Design review of a nanobody against CutA

This site on the bacterial divalent-cation tolerance protein CutA posed a mixed chemical problem. Acidic side chains, which are costly to bury without a polar partner, lay among aromatic rings, small nonpolar patches and exposed backbone.

Target sequence: MRDAFWVYVTAENEAEAKLIAKTVVEERLAACANLLGGIQSIYWWEGKVCEGEEVALVLKTSNARKTELIDRIKQLHSYDCPCIVCLPIADGNPGFLSWIAAETS

Starting nanobody: QVQLQESGGGVVGPGGSLRLACAFSGRPFNRFKMAWFRQTPGEERDFVAAIHHVTGLTSYGDFVEGRFTITRDNAKNTVNLQMNFLKPEDTADYYCAAIRIIMAPVYEIYWGQGTQVTVSS

Here is the predicted structure of the unmutated complex.
């Protein structure tokens, strides 16, 4: 339904996150990227609660590019099964939302 | 099945150079971070160098002091370690490692058989 998406991605380190962000923005698969910095992750793996460090980033894209963006991030990502999740943007500054659509056309 | 085969070891005088190679097979090479480690008898393996499969960024152990360069060749499925200005302290068995990252920081590590480097006066 919504034309714009907030795409949350985690990556191994800052260099990987920057490569992903820069590549997908340059390719017009996302209008912009926000590098959020380091995060601590707590997760289940093989029946245990594990801890690790990662880097988070957010991409903003249009519905038209969403699937291609996900596929491209998978290609660039070091993980076999990376966190790439899309949240539809329910509302916002109309000019900014229009800009997302324009830059990913 | 990941398979790693090191080559290029040998005997060299102090200040000399060697180029190690590691041939990777059995799985898609572009999914693996590649690294070199070294080991002297009676000691644990020391980190030498790594090269990231996505970013191409390299890292080195402190003792390298700018003397070694790791590179990867995705067309040939190889990783190389150029070692310059070799010292007697660099004498060790050198091991290639392939590191797979599953999701979150969960790693699988595969080791080669090693290649001997001897620096003798």
């Amino acid at each position: 339904m919504r034309d714009a998406f907030w795409v949350y991605v985690t990556a191994e380190n800052e260099a990987e996150a920057k490569l992903i962000a820069k590549t997908v923005v340059e390719e017009r698969l996302a209008a912009c990227a926000n590098l959020l910095g380091g995060i601590q992750s707590i997760y289940w793996w093989e029946g245990k609660v594990c801890e690790g460090e990662e880097v988070a980033l957010v991409l903003k894209t249009s519905n038209a590019r969403k699937t291609e963006l996900i596929d491209r991030i998978k290609q660039l990502h070091s993980y076999d099964c990376p966190c790439i999740v899309c949240l539809p943007i329910a509302d916002g500054n109309p000019g900014f939302l229009s800009w997302i659509a324009a830059e990913t056309s | 099945q990941v398979q790693l085969q090191e080559s290029g070891g040998g005997v060299v005088g102090p200040g000399g150079s060697l180029r190690l190679a590691c041939a990777f097979s059995g799985r898609p090479f572009n999914r693996f971070k590649m690294a070199w480690f070294r080991q002297t008898p009676g000691e644990e393996r020391d980190f030498v160098a790594a090269i990231h499969h996505v970013t191409g960024l390299t890292s080195y152990g402190d003792f390298v002091e700018g003397r070694f360069t790791i590179t990867r060749d995705n067309a040939k499925n190889t990783v190389n370690l150029q070692m310059n200005f070799l010292k007697p302290e660099d004498t060790a068995d050198y091991y290639c490692a392939a590191i797979r990252i599953i999701m979150a920081p969960v790693y699988e590590i595969y080791w080669g058989q090693g290649t001997q480097v001897t620096v003798s006066s």

The nanobody's CDR3 lay against target Tyr43, Trp45 and the loop around Asp80, while CDR2 met Ser78 and nearby helices. Numbering is sequential along each chain and follows no antibody scheme; all mutated residues belong to the binder. Structures and outcomes alike came from computation, and none was measured experimentally.

1. The trial of p.Arg31Thr + p.Ile101Gln + p.Met103Val altered, respectively, a salt bridge to target Asp80, packing on Tyr79 with a backbone bond to Asp80, and packing on Trp45 and Cys81. Predicted binding was weaker than for the starting design, which remained the running best. No reliable pose emerged, so lost charge pairing and lost nonpolar contact were only possible causes.

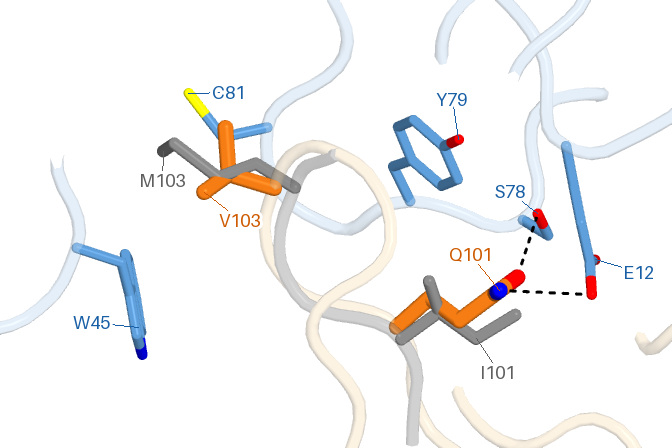
Mutations p.Ile101Gln + p.Met103Val, with old side chains gray, new ones orange, and target residues including Trp45, Tyr79 and Cys81 blue. These views use one predicted model apiece and draw its polar contacts as dashes; some don't hold up in repeat predictions, and the text doesn't count them.

2. Mutation p.His52Asn replaced a histidine that hydrogen-bonded to target Glu12 and rested on Ser78. Predicted affinity was higher, and this became the running best. Asparagine only grazed target Glu16 and Ser78, so the contacts did not explain the gain; a smaller neutral residue may have fitted this acidic edge more easily.

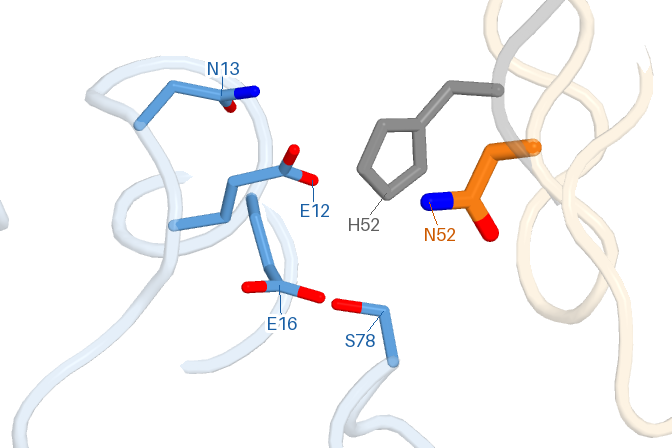
Mutation p.His52Asn beside target Glu12, Glu16 and Ser78.

3. In p.Leu57Phe + p.Ile101Leu + p.Pro105Val, the original leucine touched target Ala15 and the isoleucine met Tyr79 and Asp80. The proline lay against target Tyr43, Gly52 and Glu54, its backbone hydrogen-bonded to Tyr43. The combination was inferior by the score. Most contacts survived and Leu101 added target Ser78, but Val105 lost Glu54. That loss or the bulk of Phe57 may have contributed.

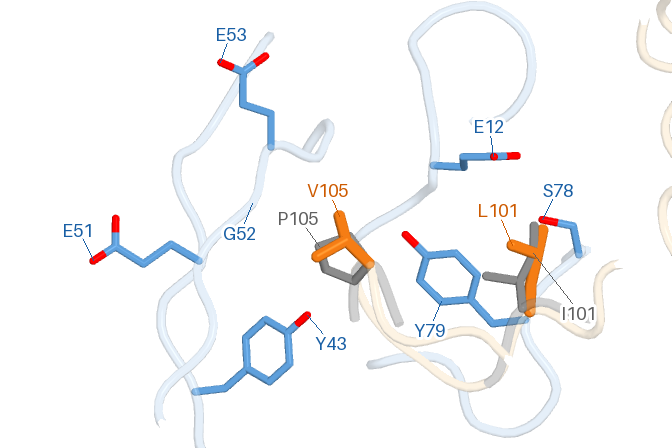
Mutations p.Ile101Leu + p.Pro105Val with target Tyr43, Gly52, Ser78 and Tyr79.

4. The pair p.Arg100Ser + p.Tyr107Gly changed an arginine salt-bridged to target Asp80 and a tyrosine hydrogen-bonded to target Glu12. Predicted binding was far weaker. The complex could not be modelled with confidence. Taking partners from both carboxylates was a plausible cause, and glycine may also have loosened CDR3.

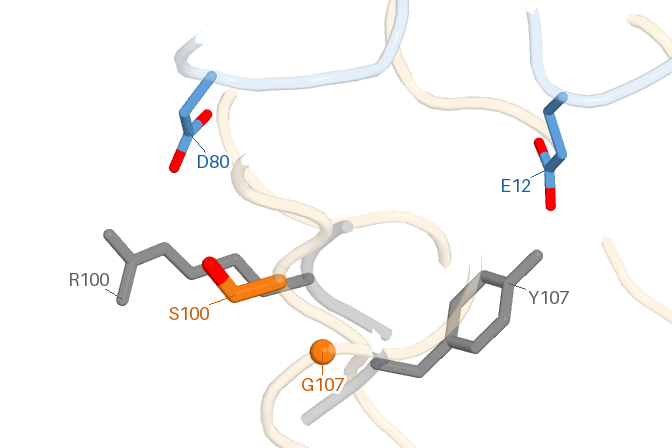
Mutations p.Arg100Ser + p.Tyr107Gly with target Glu12 and Asp80.

5. With p.His53Asn + p.Leu57Ser + p.Pro105Ser, a histidine that packed against target Ser78 and bonded to its backbone was replaced, along with the leucine on Ala15 and the proline on Tyr43. Predicted affinity was lower. Asn53 scarcely reached Ser78, Ser57 disengaged, and Ser105 kept only the backbone bond. Lost packing apparently outweighed new bonds from binder Arg31 to the backbone of target His77 and Tyr79.

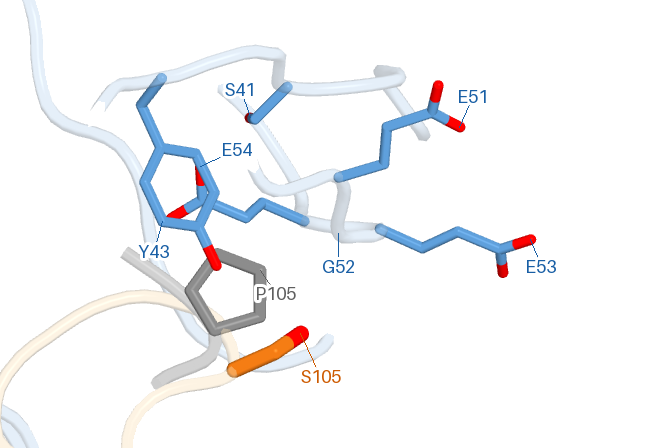
Mutation p.Pro105Ser near target Tyr43, Gly52 and Glu54.

6. Mutations p.Leu57His + p.Ile101Val exchanged the side chains lying on target Ala15 and Tyr79, respectively. The change was computed to be unfavorable. Val101 preserved the isoleucine's contacts while His57 found no lasting partner, suggesting that a polar ring suited the nonpolar helix patch poorly.

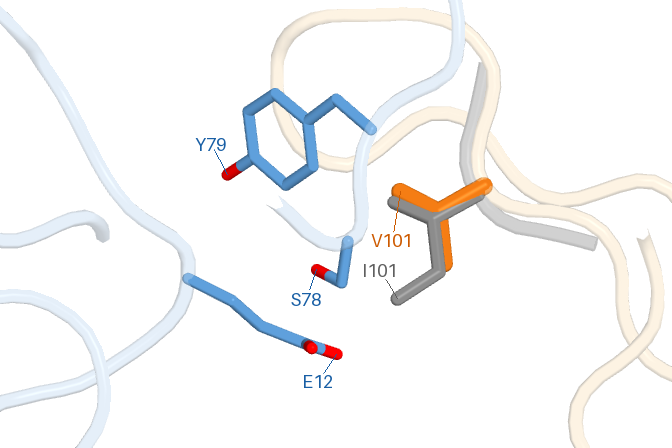
Mutation p.Ile101Val beside target Glu12, Ser78 and Tyr79.

7. The set p.Val54Tyr + p.Ile101Arg + p.Ile102Tyr replaced residues resting on target Leu76, Tyr79 and Trp45, in that order; both isoleucines also paired with the target's backbone. Predicted affinity was much lower. No dependable pose was found, though the larger, more polar side chains could have crowded the interface.

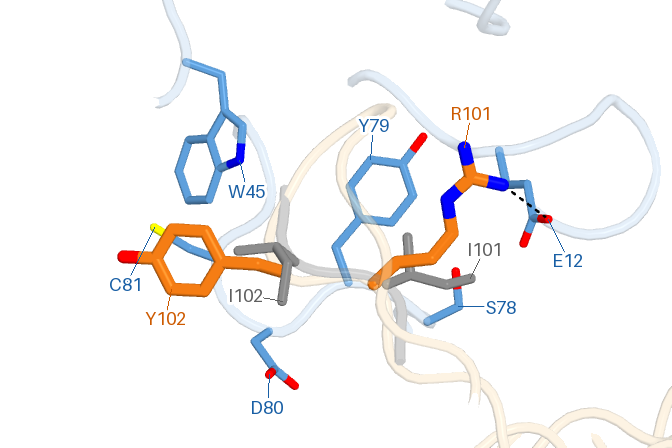
Mutations p.Ile101Arg + p.Ile102Tyr among target Trp45, Tyr79, Asp80 and Cys81.

8. In p.His53Tyr + p.Pro105Arg, the outgoing histidine engaged target Ser78, and the proline covered Tyr43, Gly52 and Glu54. By the score, this design was inferior. Tyr53 made no stable contact and Arg105 retained only the backbone bond to Tyr43. Binder Ala104 reached target Glu54, but that seemingly did not make up for the losses.

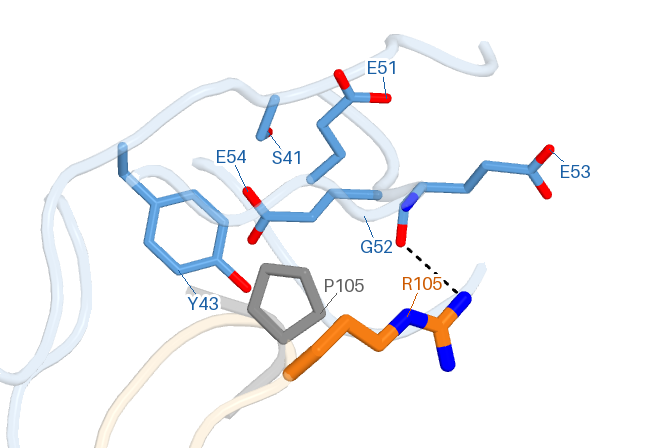
Mutation p.Pro105Arg near target Tyr43, Glu51, Glu53 and Glu54.

9. Mutation p.Asn52Glu put an acid where asparagine had brushed target Glu16 and Ser78. Weaker predicted binding followed, and Asn52 stayed. The new carboxylate sat close to target Glu12, making charge repulsion the likely reason.

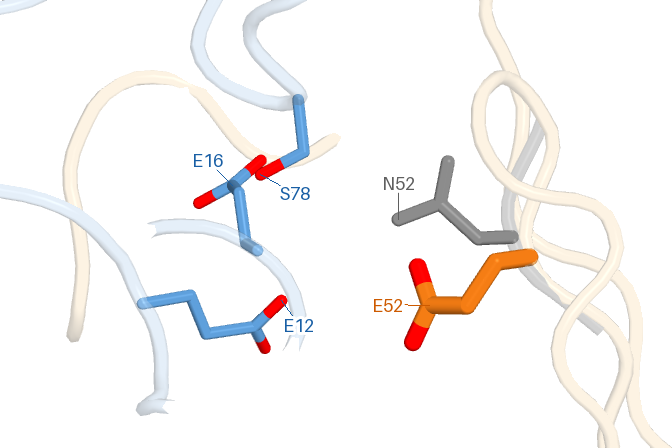
Mutation p.Asn52Glu beside target Glu12, Glu16 and Ser78.

10. Mutation p.Ile101Pro changed the residue that packed against target Tyr79 and made a backbone-to-backbone hydrogen bond with Asp80. It was computed to be strongly unfavorable. The pose was uncertain, but proline lacks an amide hydrogen and restricts the main chain, so it probably disrupted that pairing.

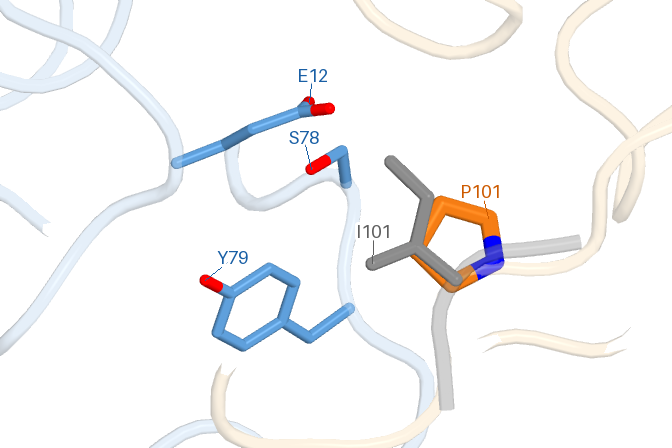
Mutation p.Ile101Pro with target Glu12, Ser78 and Tyr79.

11. Mutation p.Val106Glu replaced a valine lying against target Tyr43 and Trp45. Predicted affinity was lower. Glutamate still touched both rings and hydrogen-bonded to Tyr43, but binder Pro105 lost its own bond to that residue. Partly burying a charge against aromatic rings probably cost more than the new bond returned.

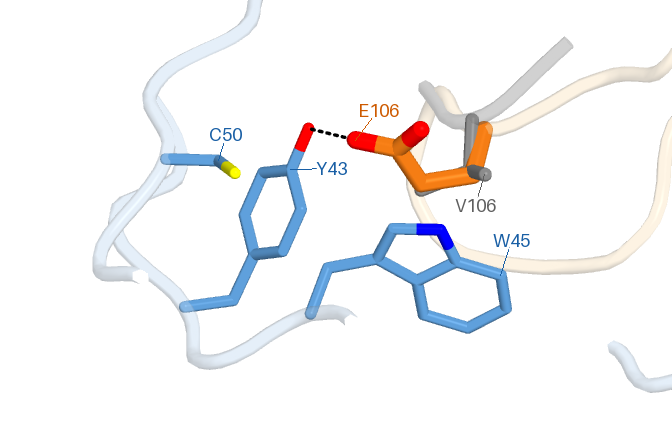
Mutation p.Val106Glu beside target Tyr43 and Trp45.

12. In p.Ile102Thr, the original side chain rested on target Trp45 while its backbone paired with Asp80 and Cys81. The variant was inferior by the score. Threonine kept the Trp45 and Asp80 contacts but lost the Cys81 bond, suggesting that the larger, nonpolar isoleucine seated this segment better.

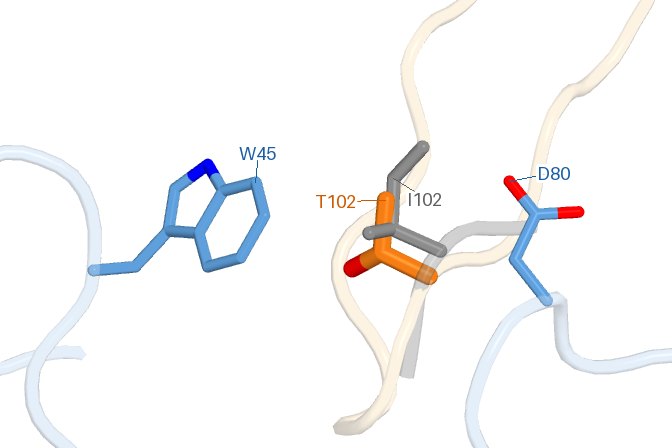
Mutation p.Ile102Thr with target Trp45 and Asp80.

13. The pair p.Thr55Ser + p.Ala104Met shortened a residue touching target Leu19 and lengthened one touching target Tyr43. Predicted binding was stronger, and both joined Asn52 in the running best. Ser55 only skimmed Leu19, whereas Met104 packed against Tyr43 and gained a backbone hydrogen bond to it. Closer engagement of that tyrosine may have helped, although neither mutation was tested alone.

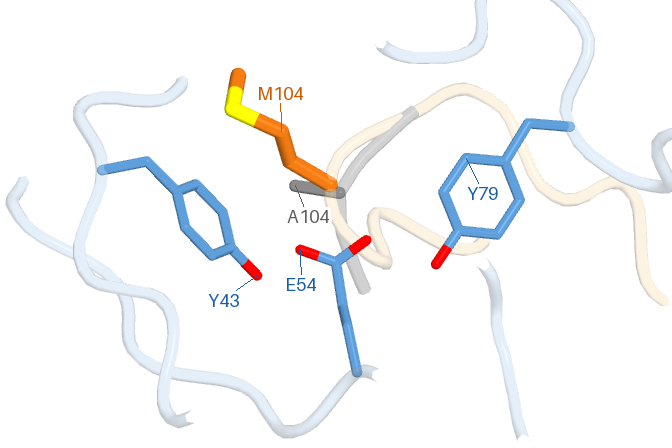
Mutation p.Ala104Met among target Tyr43, Glu54 and Tyr79.

14. Mutations p.Val54Ile + p.Leu57Ala + p.Pro105Ala altered the partners of target Leu76, Ala15 and the Tyr43 patch, respectively. Together they were computed to be unfavorable. Ile54 stayed on Leu76, but Ala57 lost contact and Ala105 only brushed target Tyr43, Glu53 and Tyr79. The alanines probably left too little surface engaged.

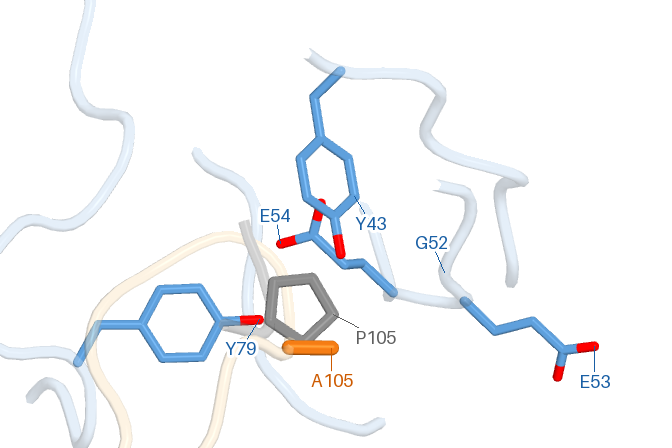
Mutation p.Pro105Ala near target Tyr43, Glu53 and Tyr79.

15. The trial of p.Pro105Met + p.Tyr107Arg replaced the proline on the target's Tyr43 patch and the tyrosine bonded to target Glu12. Predicted affinity was lower. Arg107 formed a salt bridge with Glu12, but Met105 touched only target Gly52, and binder Met104 gained Glu54 packing while losing its Tyr43 bond. Losing both backbone bonds to Tyr43 may have outweighed the new charge pair.

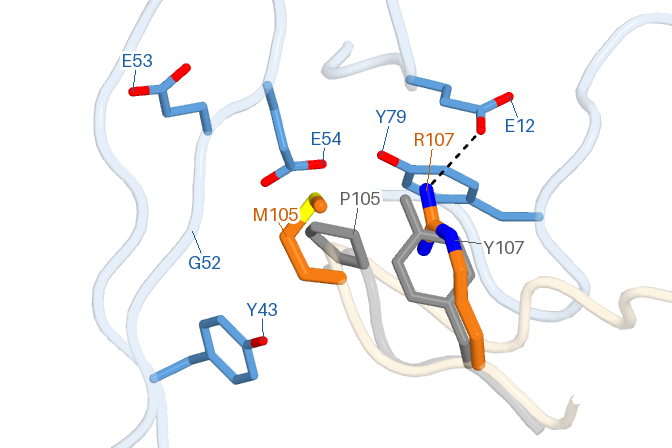
Mutations p.Pro105Met + p.Tyr107Arg with target Glu12, Tyr43 and Gly52.

16. Mutation p.Pro105Ser, now alone, removed the ring that lay on target Tyr43, Gly52 and Glu54. Predicted binding was essentially unchanged, and the running best kept proline. Serine bonded to the backbone of target Glu53, while binder Met104 traded its Tyr43 backbone bond for one to Tyr79 and added Glu54 packing. Gains and losses appeared to balance.

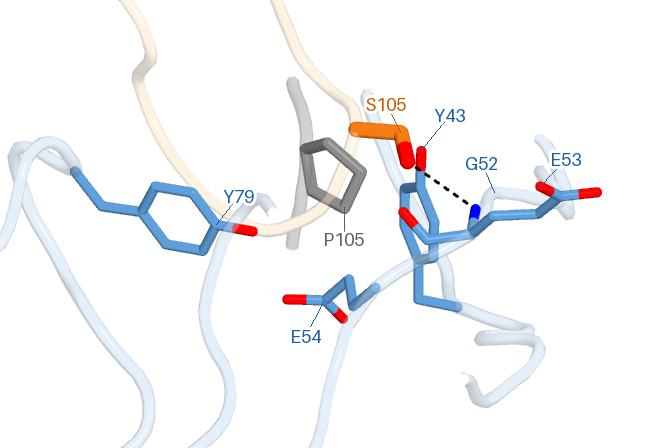
Mutation p.Pro105Ser near target Tyr43, Glu53, Glu54 and Tyr79.

17. With p.Leu57Trp + p.Met103Phe, aromatic rings replaced the leucine on target Ala15 and the methionine on target Trp45 and Cys81. The result was far inferior by the score. The nanobody could not be placed reliably; either rigid ring may have been too bulky for its position.

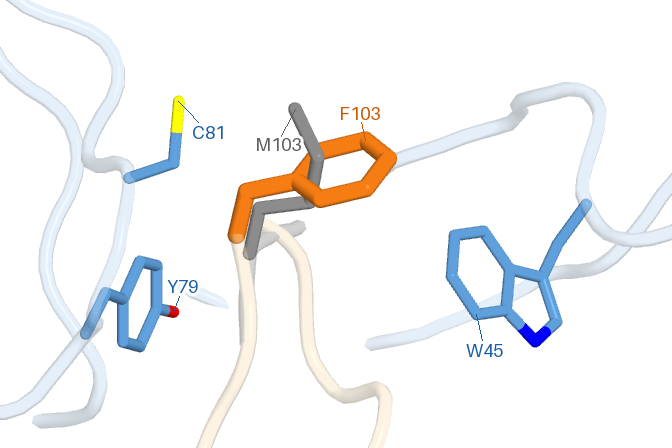
Mutation p.Met103Phe among target Trp45, Tyr79 and Cys81.

18. The set p.Ile101Leu + p.Pro105Ser + p.Glu108Tyr changed the isoleucine on target Ser78 and Tyr79, the proline on the Tyr43 patch, and a glutamate without a steady partner. Predicted affinity was higher, and all three entered the running best. Tyr108 hydrogen-bonded to target Trp45 and Glu46, Leu101 added packing on Glu12, and Ser105 bonded to Tyr43 and touched Gly52. Binder Met104 and Tyr107 lost their bonds to Tyr43 and Glu12, respectively. A wider interface with less negative charge plausibly helped, but the individual contributions were not separated.

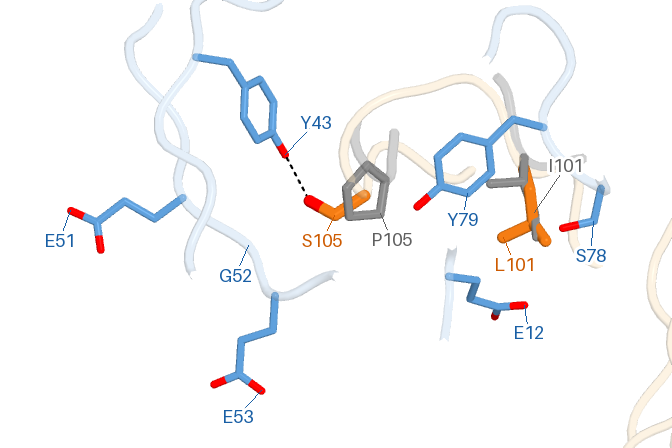
Mutations p.Ile101Leu + p.Pro105Ser with target Glu12, Tyr43, Gly52 and Tyr79.

19. Mutation p.Leu101Phe enlarged a residue that touched target Glu12, Ser78 and Tyr79 and paired with the Asp80 backbone. Predicted binding was weaker, so leucine stayed. Phenylalanine made the same contacts, which left the difference unexplained.

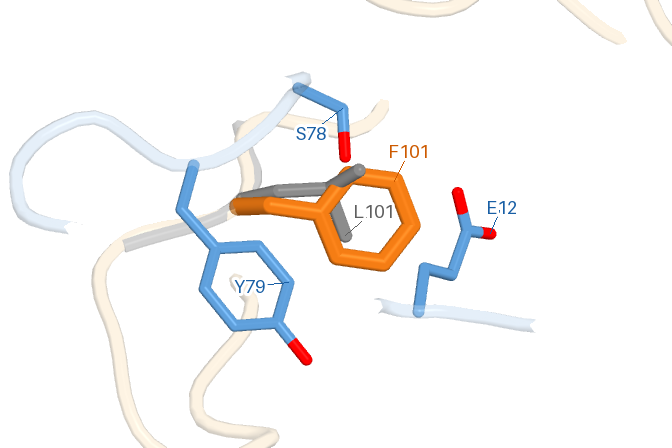
Mutation p.Leu101Phe beside target Glu12, Ser78 and Tyr79.

The best design overall came from trial 18 and carried p.His52Asn + p.Thr55Ser + p.Ile101Leu + p.Ala104Met + p.Pro105Ser + p.Glu108Tyr. It was far superior to the start by the score, and its interface was predicted with confidence.

Final sequence: QVQLQESGGGVVGPGGSLRLACAFSGRPFNRFKMAWFRQTPGEERDFVAAINHVSGLTSYGDFVEGRFTITRDNAKNTVNLQMNFLKPEDTADYYCAAIRLIMMSVYYIYWGQGTQVTVSS

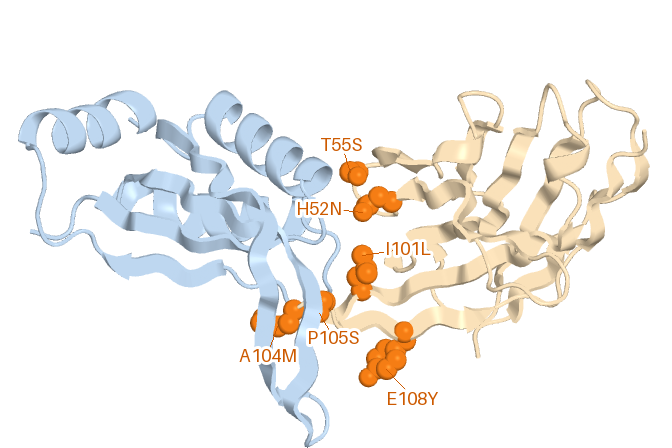
The whole final complex, with the target pale blue, the binder pale orange, and side chains that differ from the start as orange spheres.

The predictions favored a binder whose backbone at 101 and 102 paired with target Asp80 and Cys81, with nonpolar, nonaromatic side chains covering the target's rings: Leu101 on Tyr79, Ile102 and Met103 on Trp45, Met104 on Tyr43, and Val106 on both Tyr43 and Trp45. Around this core, binder Arg31 and Arg100 met target Asp80, and Lys33 met Glu12. In CDR2, the favored design had neutral Asn52, His53 bonded to the target's Ser78 backbone, and Val54 and Leu57 against its helices. Proline or serine served at binder position 105, and Tyr108, tested only in combination, extended hydrogen bonding to target Trp45 and Glu46.

The computed results argued most directly against proline or phenylalanine at binder position 101, threonine at 102, and glutamate at 52 or 106. Combined mutations also cautioned against replacing His53 or Leu57, putting aromatic rings at 102 or 103, or removing the arginines that paired with target Asp80.